# Mutating an antibody Fv against ThiS

A lone methionine, set in a loop just after an arginine and a glutamate, marked the site on thiamine biosynthesis protein ThiS from candidate division MSBL1.

Target sequence: MSGMEIEVQVIGDRSPEVPELPPEPLIEDLLEKLDKNREMVVVKRNEKIIPEEEALEDGDKITIIPIASGG

Starting Fv: VH: EVQLVESGGGVVQPGRSLRLSCAASGFTFSLFIMHWVRQAPGKGPEWVAVIGTRGKDTHSADSVKGRFTISRDNSFNTLYLQMNSLGPEDTAVYYCARHEFVVDEDDDDSLGLFWGQGTLVTVSS VL: QSVLTQPPSVSGAPGQRVTISCTGSSSDLGDGDNVHWYQQLPGRAPKLLIFDNNQRPSGVPDRFSGSKSGTSASLAITGLQTEDEAYYYCQSIGYGPPPLVFGGGTKVTVL

Modelled complex:
């Protein structure tokens, strides 16, 4: 399938296995596959905060920072 | 320069309503989770409400639930707090605050809360 | 009715060391909860002083330091100076409601 390789870290949780992603995936596709509330996370790519509409790129290091995960 | 400027505070009678605004500048507002935090005279701060980056997911403190509504308009870089059924216990300086987490221990460009200057709400009979 | 407990005041002479404690329940300030500290000068909004228990933002002097152990956190000020006279608040950031939990504040007085 995809030859894309990325690293994913979720702060405050165990780092997940990278899920299968659709073709030409976006950050929002990653968040959806990880079942994260896209409104209550901050996403960093390579030490910069990025919007969820950004495209994932091969070699990306993605850090997901959740907040107010609800009771 | 990051700035958060609150407005809309004032003196109101119990039972009345106020709407607070917070104008944001110097950063990409739509990327950040935002809070309202209040500080009653002589007391420590109290969290009031949080809103997600798209404005669809919100949570508020039990003390204001059902009376206060947080909202945002990302096209105008503005955060709001609609305060209904105000009582004397709501008297406080209300701060708009930008939420940040820090993931890089050698870099401080993602810090805790960044606070605005505050707007005073006084509920007086 | 702050959720985190701080002493209402501490004092010291110039050059001395003072510490401010911040304690809470395991649900409000337990393992995995990071503590931030804010300095509030009279008439001003709070400003971030220490984040993630023990990290200093750029521009904060190294005489300010923080630590956390279990449900207790501490802010230390060494080489106390007159401009350090202010209120200091601890805050935890959790992943549940409420997402922000504050202390009642500590007034530091320089004698």
């Amino acid at each position: 399938m995809s030859g894309m390789e990325i690293e994913v870290q979720v702060i405050g949780d165990r780092s997940p296995e990278v899920p299968e992603l659709p073709p030409e995936p976006l950050i929002e596709d990653l968040l959806e596959k990880l079942d994260k509330n896209r409104e209550m996370v901050v996403v960093k790519r390579n030490e910069k905060i990025i919007p969820e509409e950004e495209a994932l790129e091969d070699g990306d290091k993605i850090t997901i920072i959740p907040i107010a995960s609800g009771g | 320069e990051v700035q958060l400027v609150e407005s809309g505070g004032g003196v109101v009678q119990p039972g009345r309503s106020l709407r607070l605004s917070c104008a944001a500048s110097g950063f990409t507002f739509s990327l950040f989770i935002m809070h309202w935090v209040r500080q009653a005279p002589g007391k420590g701060p109290e969290w009031v409400a949080v809103i997600g980056t798209r404005g669809k997911d919100t949570h508020s403190a039990d003390s204001v639930k059902g009376r206060f509504t947080i909202s945002r308009d990302n096209s105008f870089n503005t955060l709001y707090l609609q305060m209904n059924s105000l009582g004397p216990e709501d008297t406080a300086v209300y701060y708009c605050a930008r939420h940040e987490f820090v993931v890089d221990e050698d870099d401080d460009d993602s810090l805790g809360l960044f606070w605005g200057q505050g707007t005073l709400v006084t509920v007086s009979s | 009715q702050s959720v985190l407990t701080q002493p209402p005041s501490v004092s010291g002479a110039p050059g001395q060391r003072v510490t401010i404690s911040c304690t809470g329940s395991s649900s409000d300030l337990g393992d995995g909860d990071n503590v931030h500290w804010y300095q509030q000068l009279p008439g001003r909004a709070p400003k971030l002083l220490i984040f993630d228990n023990n990290q200093r933002p750029s521009g904060v002097p190294d005489r300010f330091s923080g630590s956390k152990s279990g449900t207790s956190a501490s802010l230390a000020i060494t080489g106390l100076q007159t401009e350090d006279e202010a209120y200091y608040y601890c805050q935890s950031i959790g992943y549940g409601p409420p997402p922000l939990v504050f202390g009642g504040g500590t007034k530091v007085t320089v004698l």

All structures and effects came from computation, and none was confirmed by experiment. Binder residues carry HC (heavy chain) or LC (light chain) and are numbered sequentially along each chain; unprefixed residues belong to ThiS. Each mutant was made from and compared with the template, the best design up to that point.

## CDR-H2 and the target's 37–40 loop

Introduced together, HC threonine 53 to lysine, HC arginine 54 to tyrosine, HC aspartate 109 to glutamate and LC tyrosine 95 to leucine were a predicted improvement for binding. The starting Fv had no reliable placement on ThiS. Now HC Lys53 hydrogen-bonded to the backbone of Arg38, Glu39 and Val41 and formed a salt bridge with Glu52, while HC Tyr54 lay against Glu39 and Glu52, bonding to both. The other two residues only grazed the target, suggesting that CDR-H2 mattered most, though no mutation was isolated. This mutant became the template.

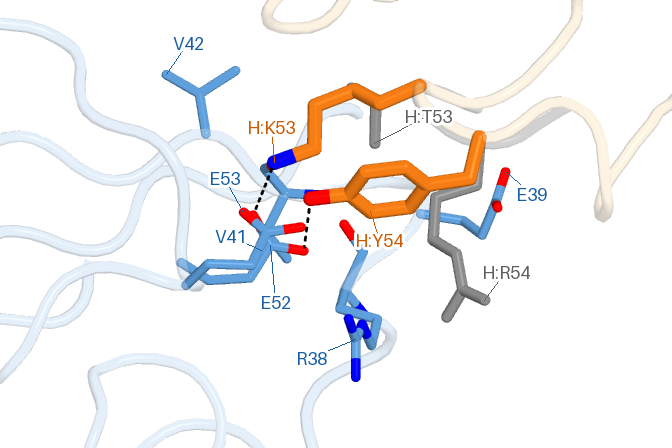
HC arginine 54 to tyrosine and HC threonine 53 to lysine near Arg38, Glu39, Val41 and Glu52, with old side chains gray, new ones orange and target residues blue. Each close-up shows one of several predicted models, with close polar atoms joined by dashes; the discussion ignores those that don't recur across predictions.

Following HC glycine 52 to lysine, the binder was predicted to bind far more weakly. The glycine had sat lightly against Glu39 and Met40, and the mutant could not be placed with confidence. A long side chain probably crowded this close approach.

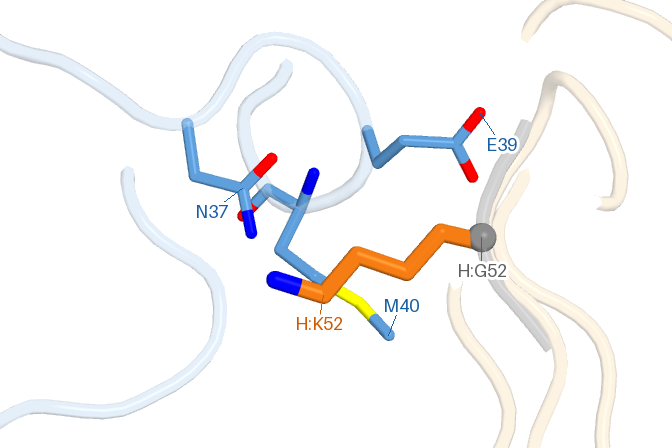
HC glycine 52 to lysine, overlaid on the template's pose beside Asn37, Glu39 and Met40.

## The hydrophobic face of the strands

The mutant combining HC histidine 99 to leucine with LC isoleucine 93 to asparagine was expected to be far better able to bind. In CDR-H3, the histidine had rested on Ile67, whereas the leucine reached Val42 and Ile65. HC Leu31 and HC Ile33 also gained hydrophobic contacts, while LC Asn93 stayed peripheral. The Fv seemed to sit better on the strands, though neither mutation alone could take credit. Both were carried forward.

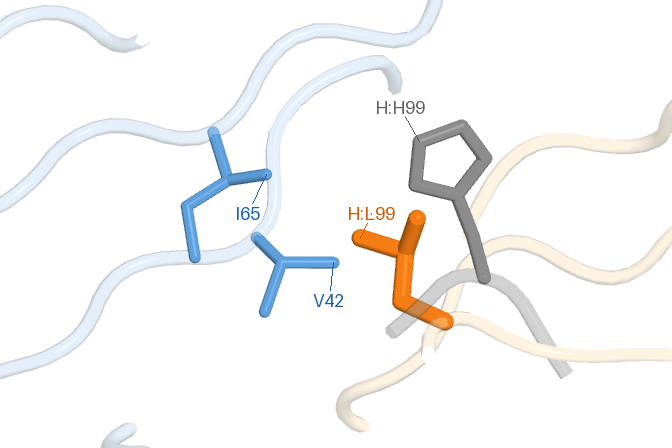
HC histidine 99 to leucine near Val42 and Ile65, with the old binder overlaid on the new pose.

There was reason to expect that HC isoleucine 33 to proline, in CDR-H1, made binding stronger. Proline kept the contacts with Met40, Val41 and Ile67 but gave up Val42. Nearby, HC Tyr54 left Arg38 and settled against Glu52, and HC Lys56 met Glu39. The compact ring may have let CDR-H2 fit more snugly. This mutant became the template.

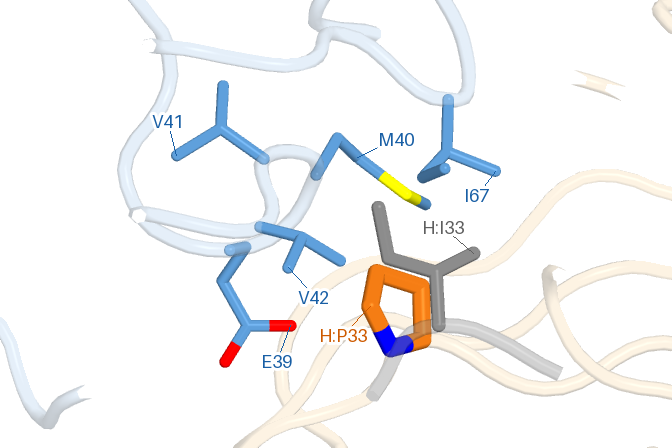
HC isoleucine 33 to proline among Met40, Val41, Val42 and Ile67.

## Around Glu39 and Glu52

Bearing the reversions HC proline 33 to isoleucine, HC lysine 53 to threonine, HC tyrosine 54 to arginine and LC leucine 95 to tyrosine, the binder was predicted to bind far less strongly. HC Thr53 lacked the lysine's salt bridge to Glu52 and its bonds to the Arg38 and Val41 backbone. HC Arg54 paired with Glu52 but brought positive charge close to Arg38, and LC Tyr95 lost a backbone bond to Ser69. Any of these could have contributed, and the template stood.

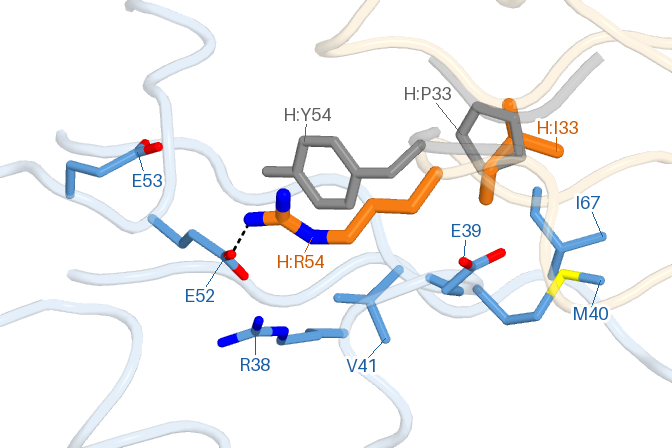
HC proline 33 to isoleucine and HC tyrosine 54 to arginine near Arg38, Glu39, Met40 and Glu52.

Introduced alone, HC aspartate 57 to tryptophan was a predicted setback for binding. The aspartate had hydrogen-bonded to Asn37 and, through its backbone, to Glu39. Tryptophan lay across Glu39 and Met40 without either bond, and the added bulk apparently did not repay the loss.

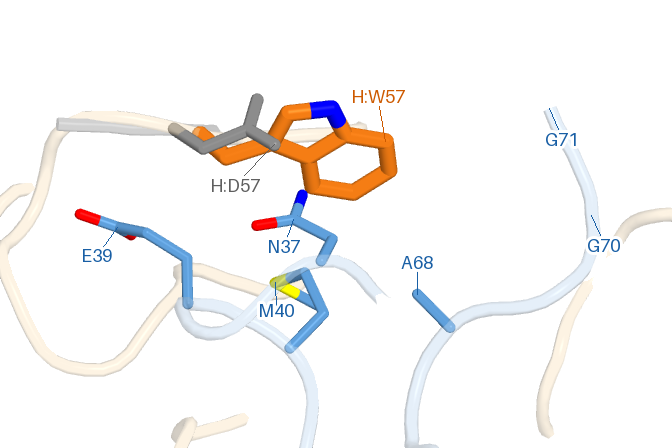
HC aspartate 57 to tryptophan beside Asn37, Glu39 and Met40.

## Along CDR-H3

Following HC aspartate 106 to tyrosine, modelled binding was about as strong as before. The aspartate had only brushed Glu47, and the tyrosine found no lasting partner, as might be expected at the rim of an interface. The mutation was not kept.

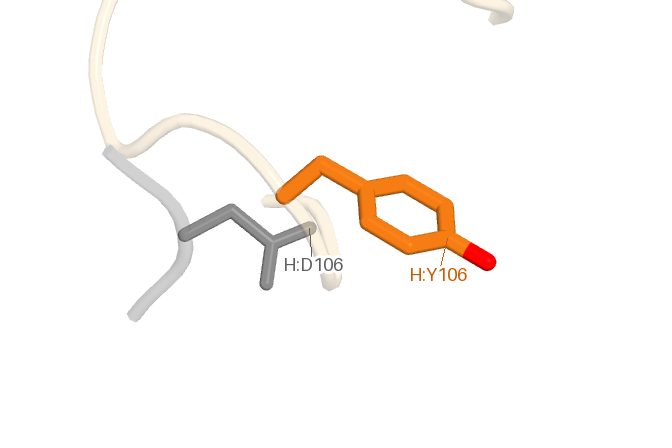
HC aspartate 106 to tyrosine, with the old binder overlaid on the new pose and no target residue near enough to draw.

The HC leucine 99 to aspartate mutant was expected to be about as able to bind as the template, which stayed in place. Aspartate kept Ile67 and lost Ile65, while fresh contacts elsewhere with Ala68 and Ser69 may have compensated. Tolerance of a charge here argued against hydrophobicity alone as the reason for the earlier gain.

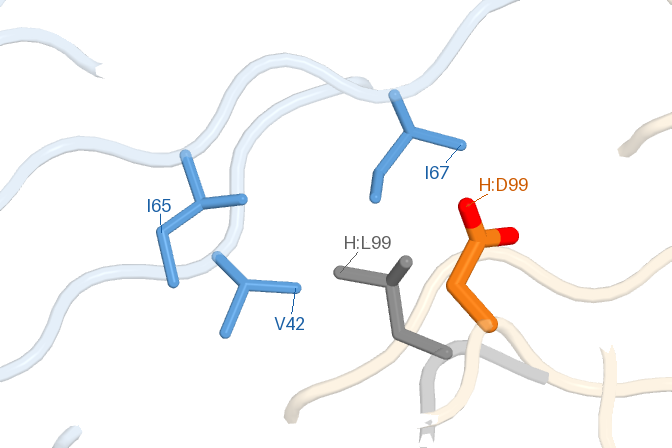
HC leucine 99 to aspartate near Val42, Ile65 and Ile67.

There was reason to expect that HC aspartate 107 to serine made binding neither stronger nor weaker. Serine gave up a salt bridge with Lys61 but also removed a negative charge near Glu47. The two effects plausibly cancelled, and the aspartate was retained.

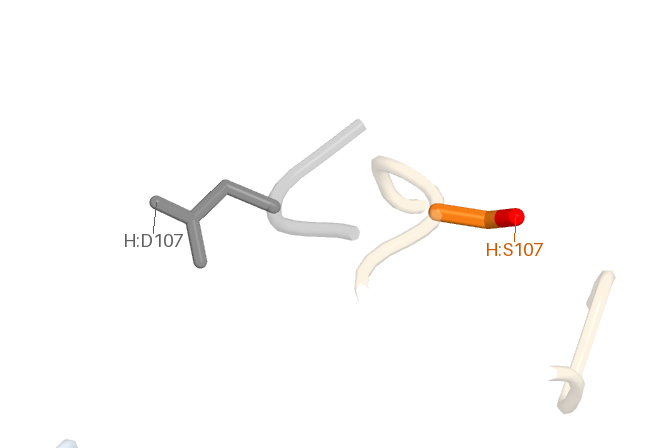
HC aspartate 107 to serine, with the old binder overlaid on the new pose and no target residue within drawing range.

## CDR-H1, CDR-H2 and neighbouring loops

Bearing HC proline 33 to tyrosine, HC lysine 53 to phenylalanine, HC tyrosine 54 to tryptophan and HC threonine 58 to methionine, the binder was predicted to bind far less strongly. No dependable complex emerged, so new contacts could not be read. Phenylalanine could not supply the lysine's charge or side-chain hydrogen bonds, and the larger rings may have crowded the loop around Met40.

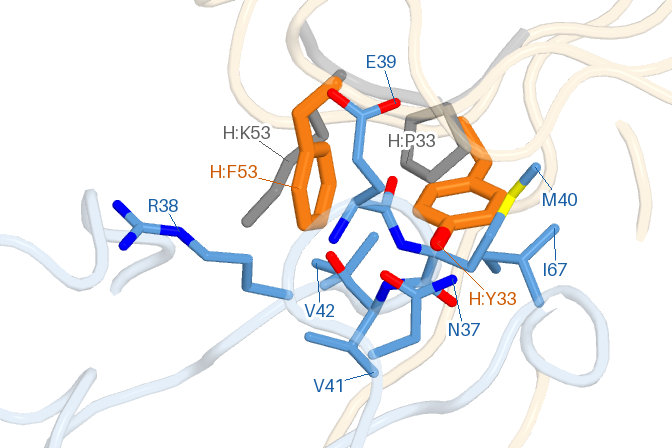
HC lysine 53 to phenylalanine and HC proline 33 to tyrosine, overlaid on the template's pose near Glu39, Met40, Val41 and Ile67.

Introduced as a pair, HC leucine 31 to isoleucine and LC leucine 95 to phenylalanine were a setback for computed binding. HC Ile31 still covered Ile49, Ile50 and Pro51. In CDR-L3, LC Phe95 kept the backbone bond to Ser69 and added contact with Pro66. The contacts did not explain the decline.

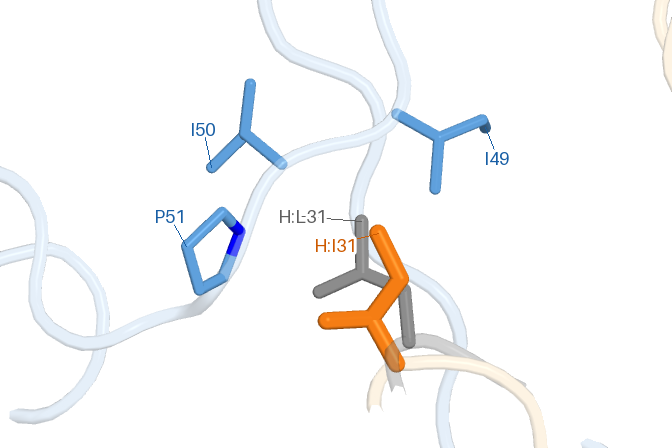
HC leucine 31 to isoleucine beside Ile49, Ile50 and Pro51.

Following HC glycine 55 to glutamate and HC glutamate 109 to proline, the binder was predicted to bind more weakly. HC Glu55 put an acid beside Glu39, and the backbone bonds to Glu39 from HC positions 55 and 56 disappeared. HC Pro109 touched Ile11 and Thr63 but lost Ile65 and the salt bridge with Lys44. Either set of losses could have been responsible.

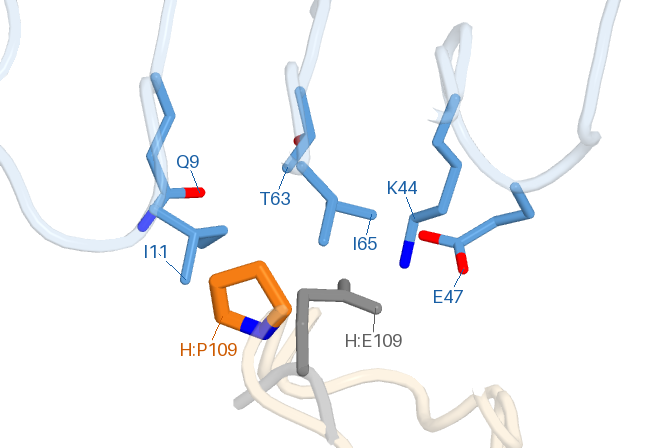
HC glutamate 109 to proline near Ile11, Lys44, Thr63 and Ile65.

The HC tyrosine 54 to histidine mutant was expected to bind about as well as the template and was not adopted. Histidine preserved the hydrogen bonds to Glu39 and Glu52, losing the one to Glu53 and the packing against Glu52. A smaller polar ring appeared sufficient.

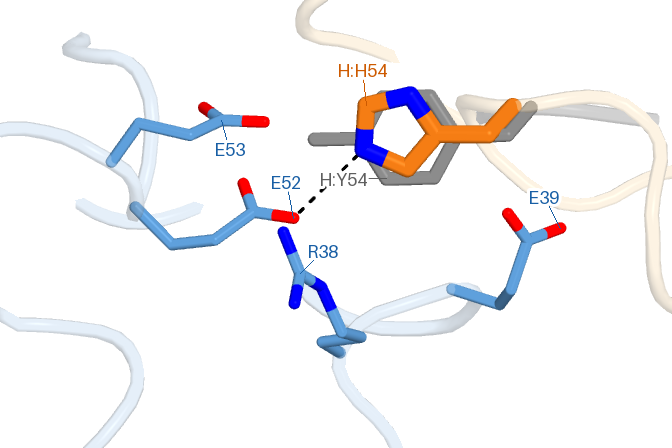
HC tyrosine 54 to histidine among Arg38, Glu39, Glu52 and Glu53.

## The surfaces around Ile67 and Ile49

There was reason to expect that HC glycine 52 to tyrosine with HC phenylalanine 101 to valine made binding far weaker. HC Tyr52 pressed against Glu39, Met40 and Ile67, while HC Pro33 and HC Val50 lost their hold on Met40. HC Val101 kept Ile49 but no longer reached Val42. Crowding at HC position 52 would fit the earlier lysine result, although the missing phenyl ring may also have mattered.

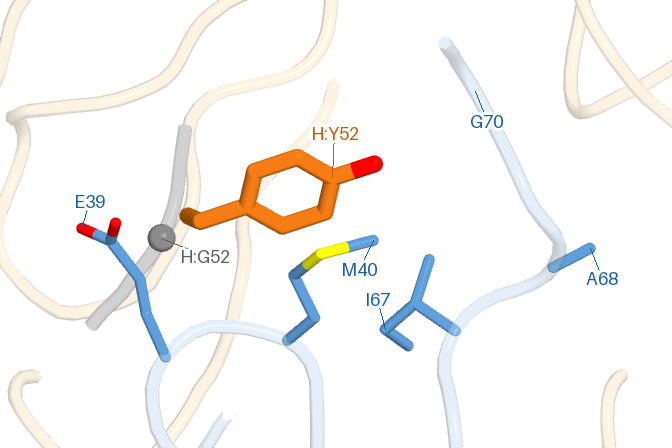
HC glycine 52 to tyrosine near Glu39, Met40 and Ile67.

Bearing HC leucine 99 to tyrosine and HC leucine 111 to methionine, the binder had essentially unchanged predicted strength. The tyrosine kept Ile65 and Ile67 and hydrogen-bonded to the backbone of Pro66 and Ile67. The methionine extended beyond Ile11 to Pro66 and Ala68. These extra contacts brought no evident benefit, and both leucines stayed.

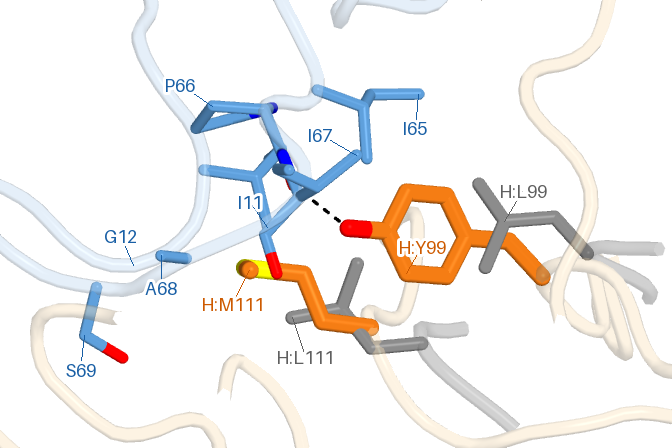
HC leucine 99 to tyrosine and HC leucine 111 to methionine near Ile11, Ile65, Pro66, Ile67 and Ala68.

Introduced together, HC leucine 31 to tyrosine, HC glycine 55 to serine, HC aspartate 57 to asparagine and LC leucine 95 to isoleucine were a neutral change for predicted binding. HC Tyr31 still covered Ile49 through Pro51, HC Ser55 and HC Asn57 kept their backbone bonds to Glu39, and the asparagine also held Asn37. LC Ile95 lost the bond to Ser69. The preserved HC contacts probably sufficed, and the template was unchanged.

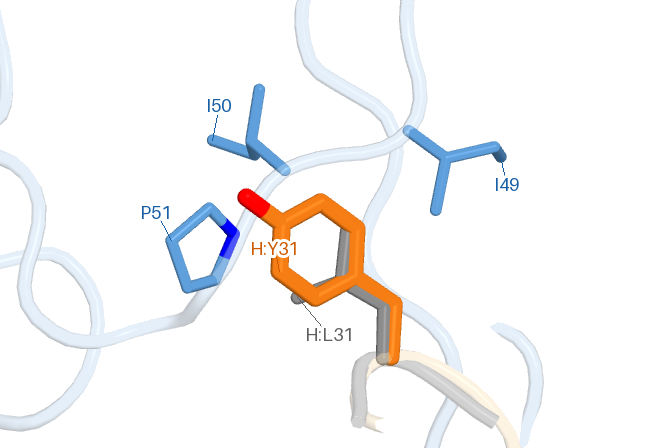
HC leucine 31 to tyrosine beside Ile49, Ile50 and Pro51.

## The whole interface

The best design was the template established by HC isoleucine 33 to proline. It also carried HC Lys53, HC Tyr54, HC Leu99, HC Glu109, LC Asn93 and LC Leu95. Its interface was modelled with confidence, and its predicted binding was far better than at the start.

Final Fv: VH: EVQLVESGGGVVQPGRSLRLSCAASGFTFSLFPMHWVRQAPGKGPEWVAVIGKYGKDTHSADSVKGRFTISRDNSFNTLYLQMNSLGPEDTAVYYCARLEFVVDEDDDESLGLFWGQGTLVTVSS VL: QSVLTQPPSVSGAPGQRVTISCTGSSSDLGDGDNVHWYQQLPGRAPKLLIFDNNQRPSGVPDRFSGSKSGTSASLAITGLQTEDEAYYYCQSNGLGPPPLVFGGGTKVTVL

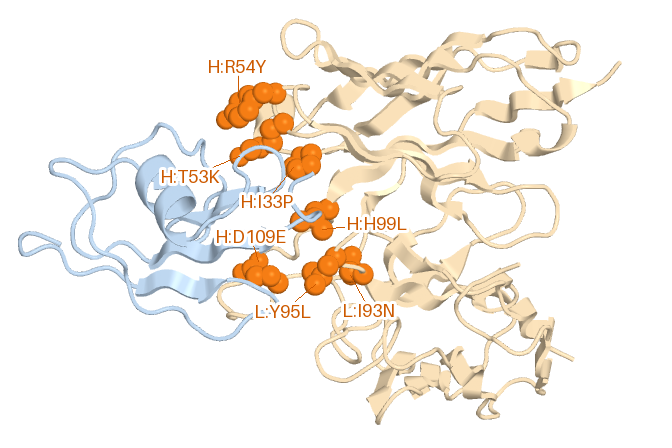
The final complex, with ThiS pale blue, the binder pale orange and side chains that differ from the start as orange spheres.

The predictions favored a CDR-H2 that surrounded Glu39 with backbone hydrogen bonds. Suitable residues were glycine at HC 52, lysine at HC 53 to reach Glu52 and the target backbone, a polar ring at HC 54, a small residue at HC 55 and a short hydrogen-bonding side chain at HC 57.

On the hydrophobic face, they favored compact HC Pro33 against Met40, Val41 and Ile67, accompanied by HC Leu31 and HC Phe101 around Ile49 and by HC Glu109 paired with Lys44. HC 99 accepted varied chemistry, and HC 106 and 107 each tolerated losing their charge. The changes to avoid, several seen only in combination, were bulk at HC 52 or 57, loss of HC Lys53, and mutations that broke the bonds to Glu39 or Lys44.